An antibody Fv modelled against the transcriptional activator RfaH

The starting design is an antibody Fv that sits on a patch of helices and loops of RfaH from Paracoccaceae. The structures and all effects on binding described here are computed, not measured.

Target sequence: MRDIAKNQPLPKDWYILLCKPNQNQIAERHLARMPVEIFMPYHMVSVRVGGQFRLQRRPLFAGYFFVGGKACDMPWRRIRTTPGISQVLGSVTHGPSKVPREVVEGLVHRCDADGMLVSYQDLSVGDRIKIKSGPFAEFVSRVEKIGEDARIHALLDFMGAQRRVAVDAGHVTKLD

Starting design: VH: QVQLQQSGTELKKPGASVKISCKATGYTFTDYEMEWIKQRPGHGLEWIGEIDLEDFKTNYNENFKGKATFTANTSSNTVYMQLSSLTSEDSAVYYCARATMSDTIDYWGQGTLVTVSA VL: DIVMTQSQKFMSTSVGDRVSVTCKASQNVMHQVAWYQEKPGQSPKTLIYSATKRLSGVPDRFTGSASGTDFTLTITNVQSEDLAEYFCQQDYSSHLTFGGGTKLEIK

Backbone model:
């Protein structure tokens, strides 16, 4: 098992890109060529198509990307000219506007690896869950408590003892 | 080895056009942008514009719109800049320069001298 | 357009000295500044990017620094081959702009 003390850290600084209508996929493809961290949370929406309900994967914040990285290392000129991007939120005087780190990190932790928002509202005490990331990745445990901050408190068996751990809802998968 | 080899010196008359080539070797041509830069004595360095070599998107300095046109041939790994309606103010050394996807210029061509005289 | 100002057009120094070339941006450029060296008869060569980072192969006697909109290229232990013109440049805006240059003469 890997050393549980080590995780890939998220960038400290995050910024907002405005995306042209319906050009999220084009923008994402071009931004992936750059040395930046991108994040666009998605959610599932039930829509009626041809008389049937279908689940569609839609951006949570239509028209927005989060981009992360150290400001002096960001290719701001190239980002501004990226197909599908209309602007970088900010001002001439202060440059690109930072997003509160807590907001972006909270969203990242509530999403699965594909950026899909996983509501902790679908979890109940006693549910079986699989932890997706962090030092207890792949462990199966049960929900003991759901905290006000959307953290999931779970009991797992580790090295022959039950342990209480707190994980973000986006880092667990409900079994069943 | 990364190399940018530009075409040779051009002597032109006012009103003519010139096409400068920049042949790239030693790297994956379509992974980078190419910048074009003008150097005239007493006027320093002036950015003309750039071309993305994957999708051929161009971005021109407003002062060179209508003057400069970029094209590329990916089968020969060559970028071209055409200057139209030449005047004496177009007499300069012109450089191509490679830019990374992080906006760093890391390699320069050797320069092409263009002289415009009657 | 963002104006990059190199207020000293000419500087003179001696081998072994320390010299600083300065450059001021007309607005916040988020430290997106590069420095170029142009020796007589040669094409420009990139020294510094992102205000402080040396390109591979550049001697460590070349150092970039930044404070707000003020940028500095410092050359320590100046060598005779450092005779050149030095240009700053911003790549923060969609329109790249260069400083007017500083010619370094070595006595």
């Amino acid at each position: 098992m890997r050393d549980i003390a080590k995780n890939q850290p998220l960038p400290k600084d995050w910024y907002i890109l405005l995306c042209k209508p319906n050009q999220n996929q084009i923008a994402e493809r071009h931004l992936a060529r750059m040395p930046v961290e991108i994040f666009m949370p998605y959610h599932m929406v039930s829509v009626r198509v041809g008389g049937q309900f279908r689940l569609q994967r839609r951006p949570l914040f239509a028209g927005y990307f989060f981009v992360g990285g150290k400001a002096c290392d960001m290719p701001w000129r190239r980002i501004r000219t990226t197909p599908g991007i209309s602007q970088v939120l900010g001002s001439v005087t202060h440059g690109p506007s930072k997003v509160p780190r807590e907001v972006v990190e909270g969203l990242v932790h509530r999403c699965d690896a594909d950026g899909m928002l996983v509501s902790y509202q679908d979890l109940s005490v006693g549910d079986r869950i699989k932890i997706k990331s962090g030092p207890f990745a792949e462990f199966v445990s049960r929900v003991e408590k759901i905290g006000e901050d959307a953290r999931i408190h779970a009991l797992l068996d580790f090295m022959g003892a039950q342990r209480r751990v707190a994980v973000d809802a986006g880092h667990v998968t409900k079994l069943d | 080895q990364v190399q940018l080899q530009q075409s040779g010196t051009e002597l032109k008359k006012p009103g003519a056009s010139v096409k400068i080539s920049c042949k790239a070797t030693g790297y994956t041509f379509t992974d980078y942008e190419m910048e074009w830069i003008k150097q005239r004595p007493g006027h320093g360095l002036e950015w003309i514009g750039e071309i993305d070599l994957e999708d051929f998107k161009t971005n021109y300095n407003e002062n060179f719109k209508g003057k400069a046109t970029f094209t590329a041939n990916t089968s020969s790994n060559t970028v071209y800049m055409q200057l139209s309606s030449l005047t004496s103010e177009d007499s300069a050394v012109y450089y191509c320069a490679r830019a990374t996807m992080s906006d760093t210029i890391d390699y320069w061509g050797q320069g092409t001298l263009v002289t415009v005289s009657a | 357009d963002i104006v990059m100002t190199q207020s000293q057009k000419f500087m003179s120094t001696s081998v072994g000295d320390r010299v600083s070339v300065t450059c001021k941006a007309s607005q916040n450029v988020m430290h997106q500044v590069a420095w170029y060296q142009e020796k007589p008869g040669q094409s420009p060569k990139t020294l510094i990017y992102s205000a402080t980072k040396r390109l591979s192969g550049v001697p460590d006697r070349f150092t970039g620094s930044a404070s707000g909109t003020d940028f500095t290229l410092t050359i320590t232990n100046v060598q005779s081959e450092d005779l050149a013109e030095y240009f700053c440049q911003q790549d923060y805006s969609s329109h790249l702009t260069f400083g007017g240059g500083t010619k370094l003469e070595i006595k």

Binder residues are marked HC (heavy chain) or LC (light chain), and unmarked residues belong to the target. Numbering is sequential along each chain. Acidic HC side chains meet R33, R77 and R78, while the LC lies along C72 to W76 and reaches R80 and P96. Each step modifies the parent, meaning the best design so far, and is compared with it.

Step 1 makes the replacements HC S102->Q/LC Y92->D. HC S102, in CDR-H3, grazes P35 and P75, while LC Y92, in CDR-L3, rests against W76, R80 and P96 and hydrogen bonds to R80. Predicted affinity decreases sharply, and the parent stays. No reliable pose emerges. Aspartate probably cannot replace the ring's broad contact, although the HC change may contribute.

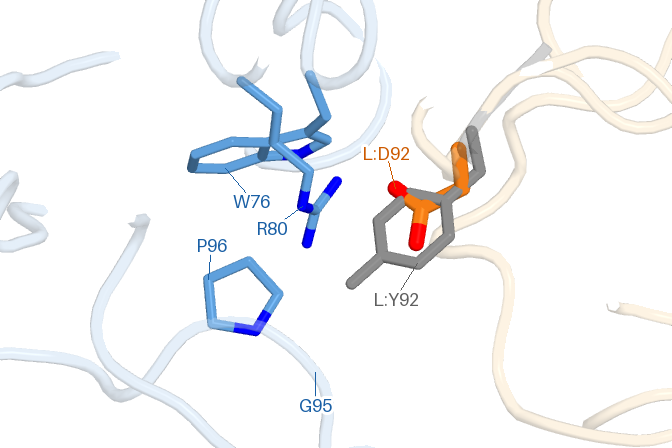
LC Y92->D near W76, R80 and P96, with the old side chain gray, the new one orange and target residues blue. Only one of the repeated predictions is pictured each time, with dashes for its possible hydrogen bonds; only those that persist from model to model count as bonds in the text.

Step 2, HC K57->T, replaces a CDR-H2 lysine that hydrogen bonds to the T81 backbone. Modelled binding stays level, and the lysine is kept. Threonine makes no lasting contact, suggesting that this hydrogen bond alone is worth little.

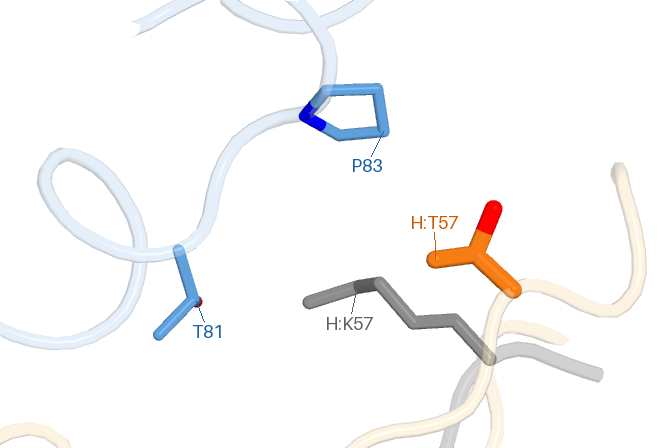
HC K57->T near T81 and P83.

Step 3 is LC M30->Y/LC L96->Q, at residues that lie against P96 and R77, respectively. The prediction is that binding is down, so neither is adopted. Both contacts persist, and the tyrosine bonds to the H94 backbone. However, the hydrogen bonds from LC S50 to C72 and from the LC Y92 side chain to R80 disappear, perhaps because the LC shifts.

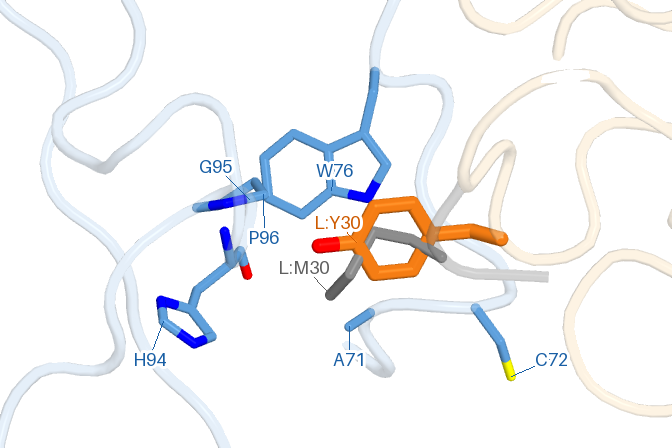
LC M30->Y near W76, H94 and P96.

Step 4, HC K57->R, returns to the lysine bonded to the T81 backbone. This variant is predicted to be a stronger binder and becomes the parent. Arginine keeps the bond and also lies against P83. That added surface apparently outweighs the nearby like charge of R33.

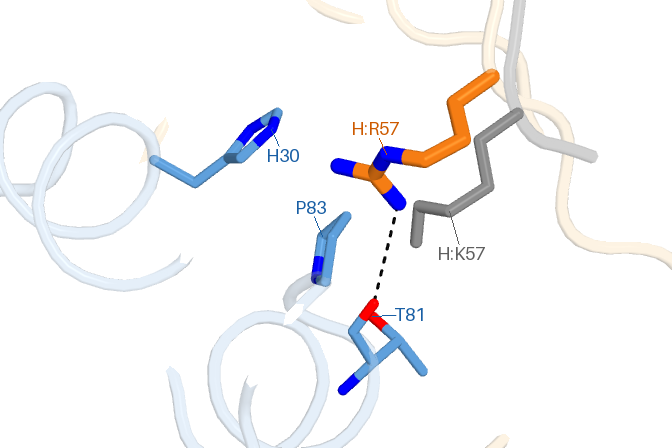
HC K57->R near H30, T81 and P83.

Step 5, HC D52->N, alters a CDR-H2 salt bridge partner of R33. The change decreases computed affinity and is discarded. Asparagine only brushes R78, and the bridge is gone. Since the two side chains are similar in size, the charge is probably what matters.

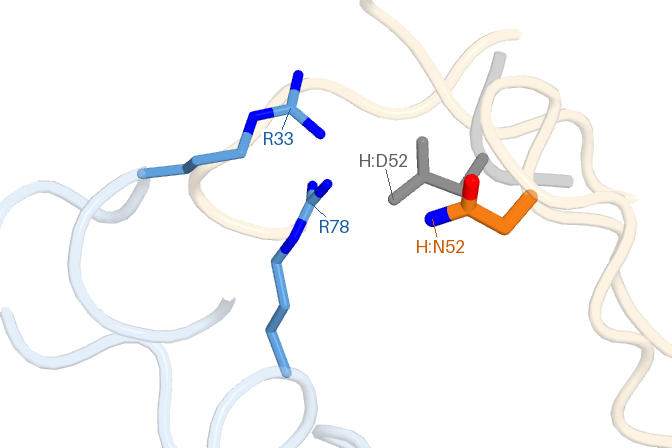
HC D52->N near R33 and R78.

Step 6 is HC S102->Y/LC M30->F, where the parent touches P35 and P96, respectively. With both in the sequence, expected affinity is much lower, and the parent stands. The rings keep those contacts, and phenylalanine adds A71, but HC M101 leaves R33 and R78 and LC S50 loses its bond to C72. The extra bulk may displace neighbours.

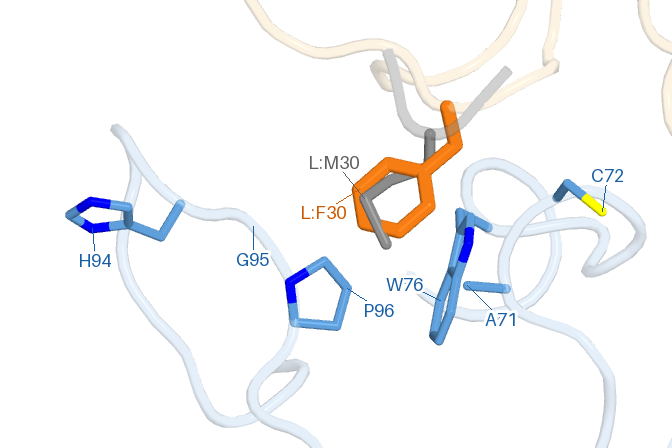
LC M30->F near A71, W76 and P96.

Step 7 combines HC D52->Q/LC Q32->Y. The aspartate bridges to R33, and the CDR-L1 glutamine bonds to the M74 backbone and leans on W76. Predicted affinity falls far below that of the retained parent, and no dependable pose is found. Lost charge, as in step 5, and crowding by the ring are both plausible causes.

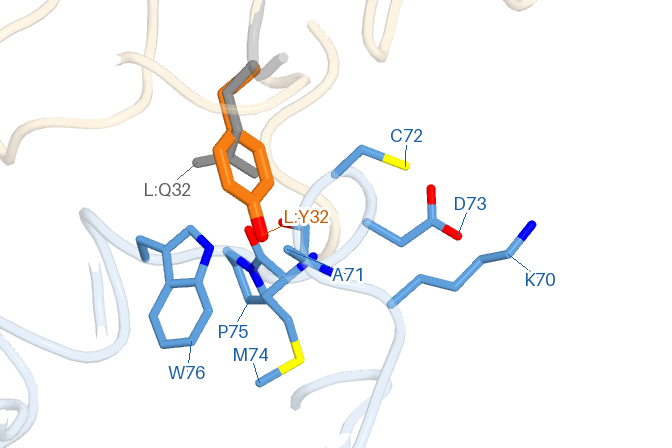
LC Q32->Y laid onto the earlier design's pose, near C72, M74 and W76.

Step 8 is HC M101->L/LC S94->L. The methionine contacts R33, M34 and R78, and the serine skims R77. Computed binding holds steady, and the parent is unchanged. HC L101 keeps R33 and R78, while LC L94 reaches R77 and T81. HC D52 gains a bridge to R78 as HC E35 loses its bridge to R77, so gains and losses may cancel.

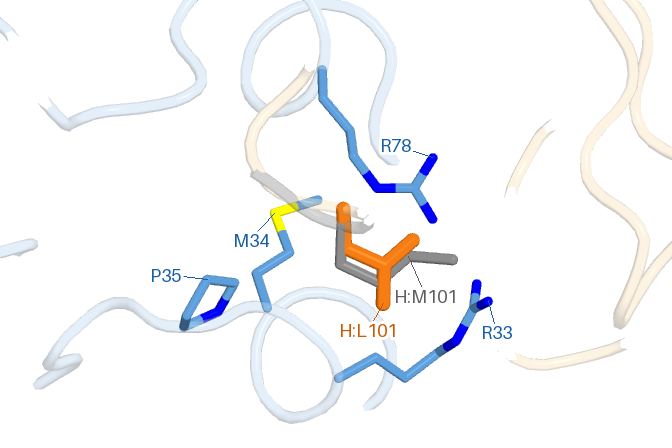
HC M101->L near R33, M34 and R78.

Step 9, HC T30->V, changes a CDR-H1 residue at the fringe of R33. The prediction for binding is flat, and threonine stays. Valine is equally peripheral, which probably explains the indifference.

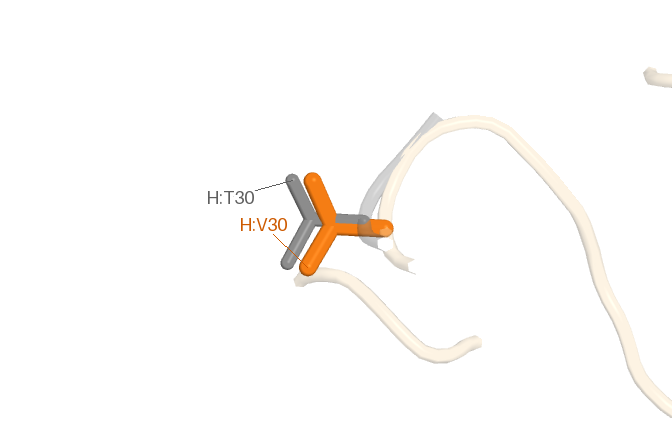
HC T30->V, with no target residue close enough to be drawn.

Step 10 is LC S50->L/LC Y92->F. The CDR-L2 serine bonds to the C72 backbone, and the tyrosine spans W76, R80 and P96. The variant is a weaker binder in the model and is set aside. Leucine meets D73 but loses the bond. Phenylalanine keeps W76 and its backbone bond to R80, but gives up P96 and the side-chain contacts with R80. Either missing hydroxyl could be responsible.

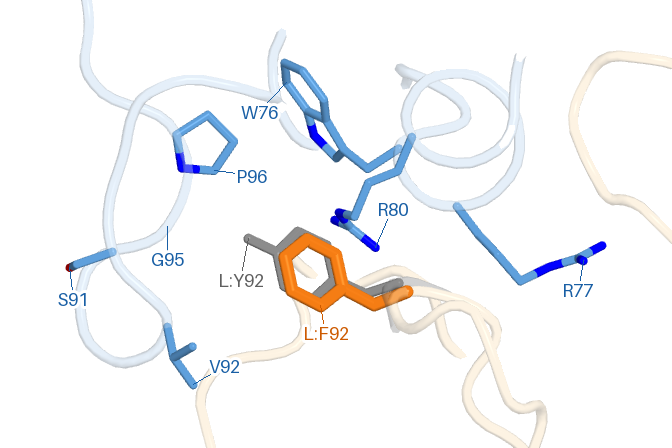
LC Y92->F near W76, R80 and P96.

Step 11 pairs LC Q32->Y/LC S93->E. The glutamine engages M74 and W76, and the serine lightly touches R77 and R80. The change greatly decreases predicted affinity and is dropped. The model cannot place this variant with confidence. LC Y32, shared with step 7, is the likelier cause, though it is never tested alone.

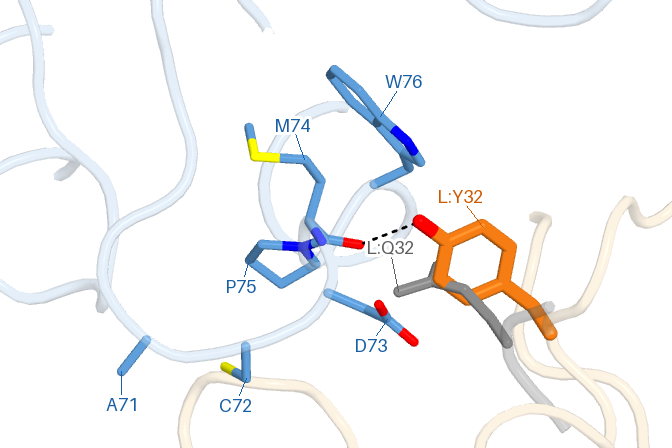
LC Q32->Y near C72, M74 and W76.

Step 12 is LC K53->W/LC Y92->I, replacing the salt bridge partner of D73 and the ring against W76, R80 and P96. With these in place, modelled affinity is lower, so the parent remains. Tryptophan touches C72 without the bridge, and isoleucine keeps W76 and P96 but holds R80 only through its own backbone. New contacts between LC N28 and H94 apparently do not compensate.

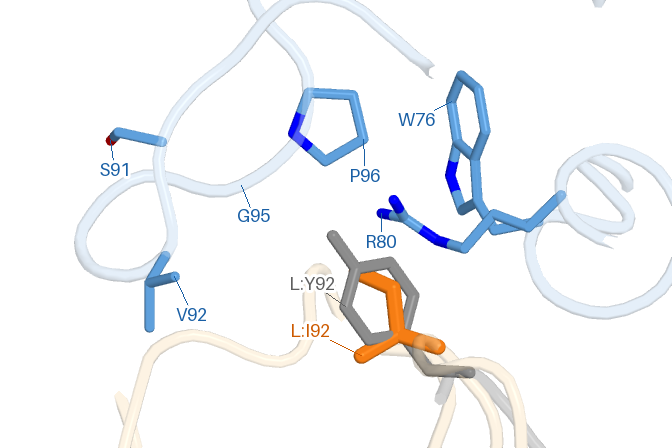
LC Y92->I near W76, R80 and P96.

Step 13, HC E54->Y, replaces a glutamate that lies along R33 and forms a salt bridge with it. Predicted affinity is maintained, and the parent is kept. Tyrosine still rests against R33, so this charge seems more dispensable than that of HC D52.

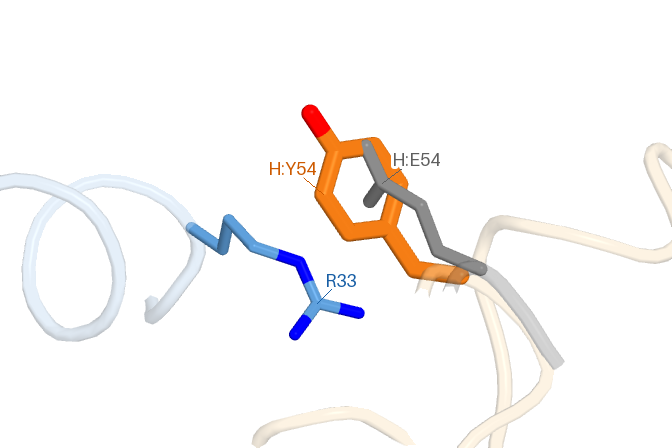
HC E54->Y beside R33.

Step 14, HC T100->I, changes a CDR-H3 residue whose backbone hydrogen bonds to R78. Computed binding drops, and threonine is retained. The bond is lost, as are the contacts of HC M101 with R33 and HC S102 with P35. Isoleucine may therefore act by reshaping the loop.

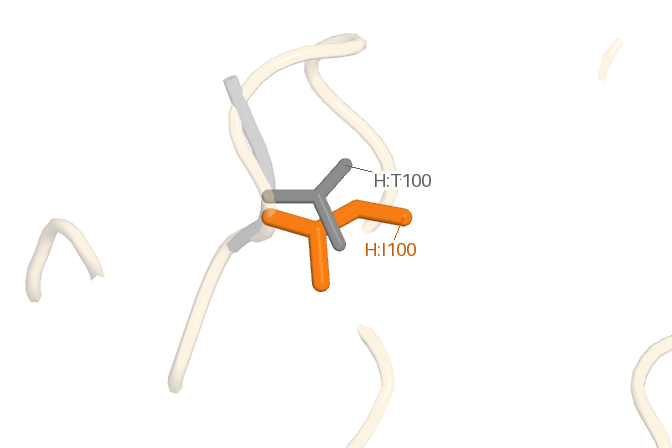
HC T100->I, with no target residue near enough to appear.

Step 15 is LC S50->H/LC Y92->R, again at the serine bonded to C72 and the tyrosine spanning W76, R80 and P96. Binding is predicted to be down, and the pair is not kept. Histidine touches D73 without the C72 bond. Arginine loses W76 and P96 and puts positive charge beside R80, a likely penalty. Backbone bonds to M74 and T81 also vanish.

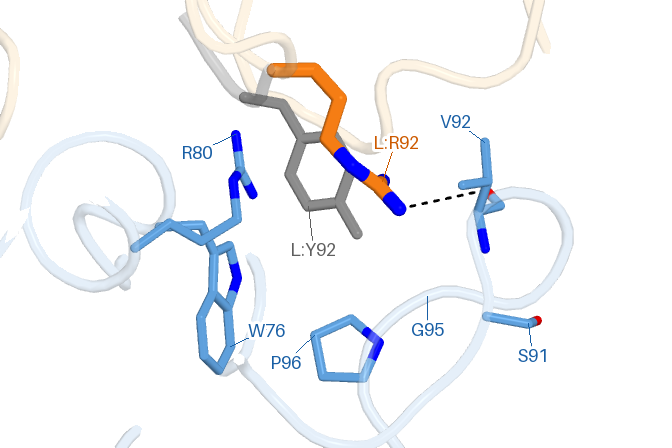
LC Y92->R near W76, R80 and P96.

Step 16 is HC E33->F/HC D103->S. In the parent, the CDR-H1 glutamate bridges to R78, and the CDR-H3 aspartate bridges to R77 and R78 and touches P75. The variant is predicted to bind more strongly and becomes the parent. Both new residues lie against R78, the serine hydrogen bonds to R77, and LC D91 gains a bridge to R77. With other carboxylates nearby, these acids may have been surplus and costly to bury, but the replacements are not tested separately.

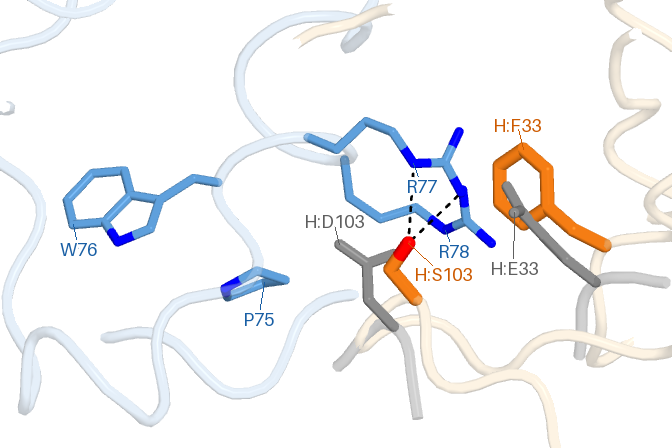
HC D103->S/HC E33->F near P75, R77 and R78.

Step 17 is HC A99->S/LC Q32->N. The alanine just reaches R78, and in this parent the glutamine bonds to the C72 backbone and touches W76. The change increases computed affinity and is carried forward. Serine hydrogen bonds to R78, and the shorter amide bonds to the M74 backbone. LC D91 loses its salt bridge, but it and LC Y92 gain backbone bonds to R77. A closer polar fit is plausible, though neither replacement can be credited alone.

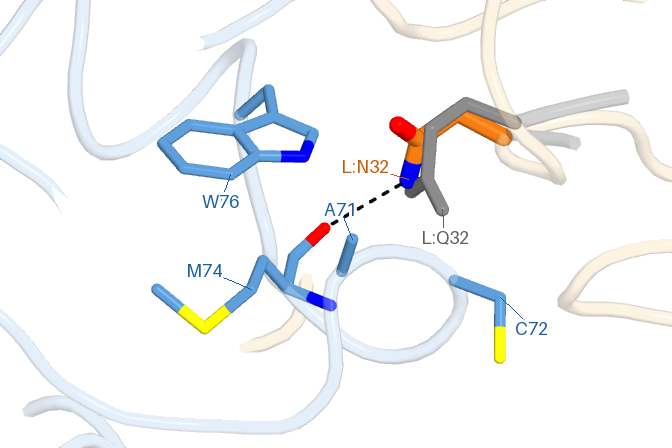
LC Q32->N near C72, M74 and W76.

The best design carries HC E33->F/HC K57->R/HC A99->S/HC D103->S/LC Q32->N. It has a confidently modelled interface and is predicted to bind far better than the starting design.

Final design: VH: QVQLQQSGTELKKPGASVKISCKATGYTFTDYFMEWIKQRPGHGLEWIGEIDLEDFRTNYNENFKGKATFTANTSSNTVYMQLSSLTSEDSAVYYCARSTMSSTIDYWGQGTLVTVSA VL: DIVMTQSQKFMSTSVGDRVSVTCKASQNVMHNVAWYQEKPGQSPKTLIYSATKRLSGVPDRFTGSASGTDFTLTITNVQSEDLAEYFCQQDYSSHLTFGGGTKLEIK

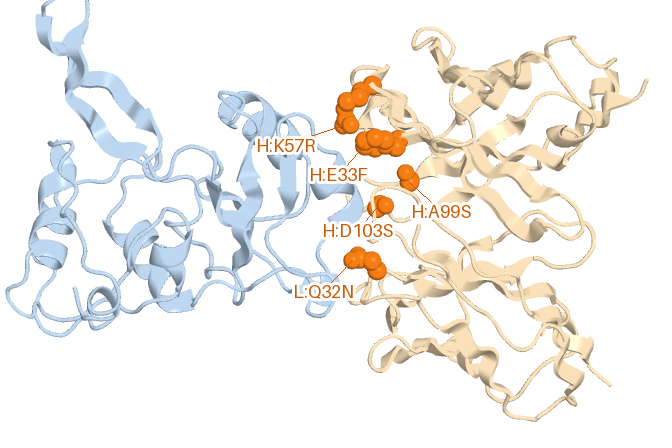
The final complex, with the target pale blue, the binder pale orange and side chains that differ from the start as orange spheres.

The predictions favor a binder that surrounds R77 and R78 with mixed chemistry: acids at HC 35 and 50, an aromatic ring at HC 33, serines at HC 99 and 103, and threonine at HC 100. R33 calls for aspartate at HC 52, while HC 54 also accepts tyrosine. Arginine at HC 57 usefully reaches P83. On the LC, the favored residues are tyrosine at 92 against W76, R80 and P96, a small amide at 32 for the M74 backbone, and lysine at 53 opposite D73. The predictions argue against neutralizing HC D52 or putting isoleucine at HC 100. On the evidence of paired replacements only, they also discourage changing LC Y92, placing rings at LC 30 or 32, and enlarging LC S50 or HC S102.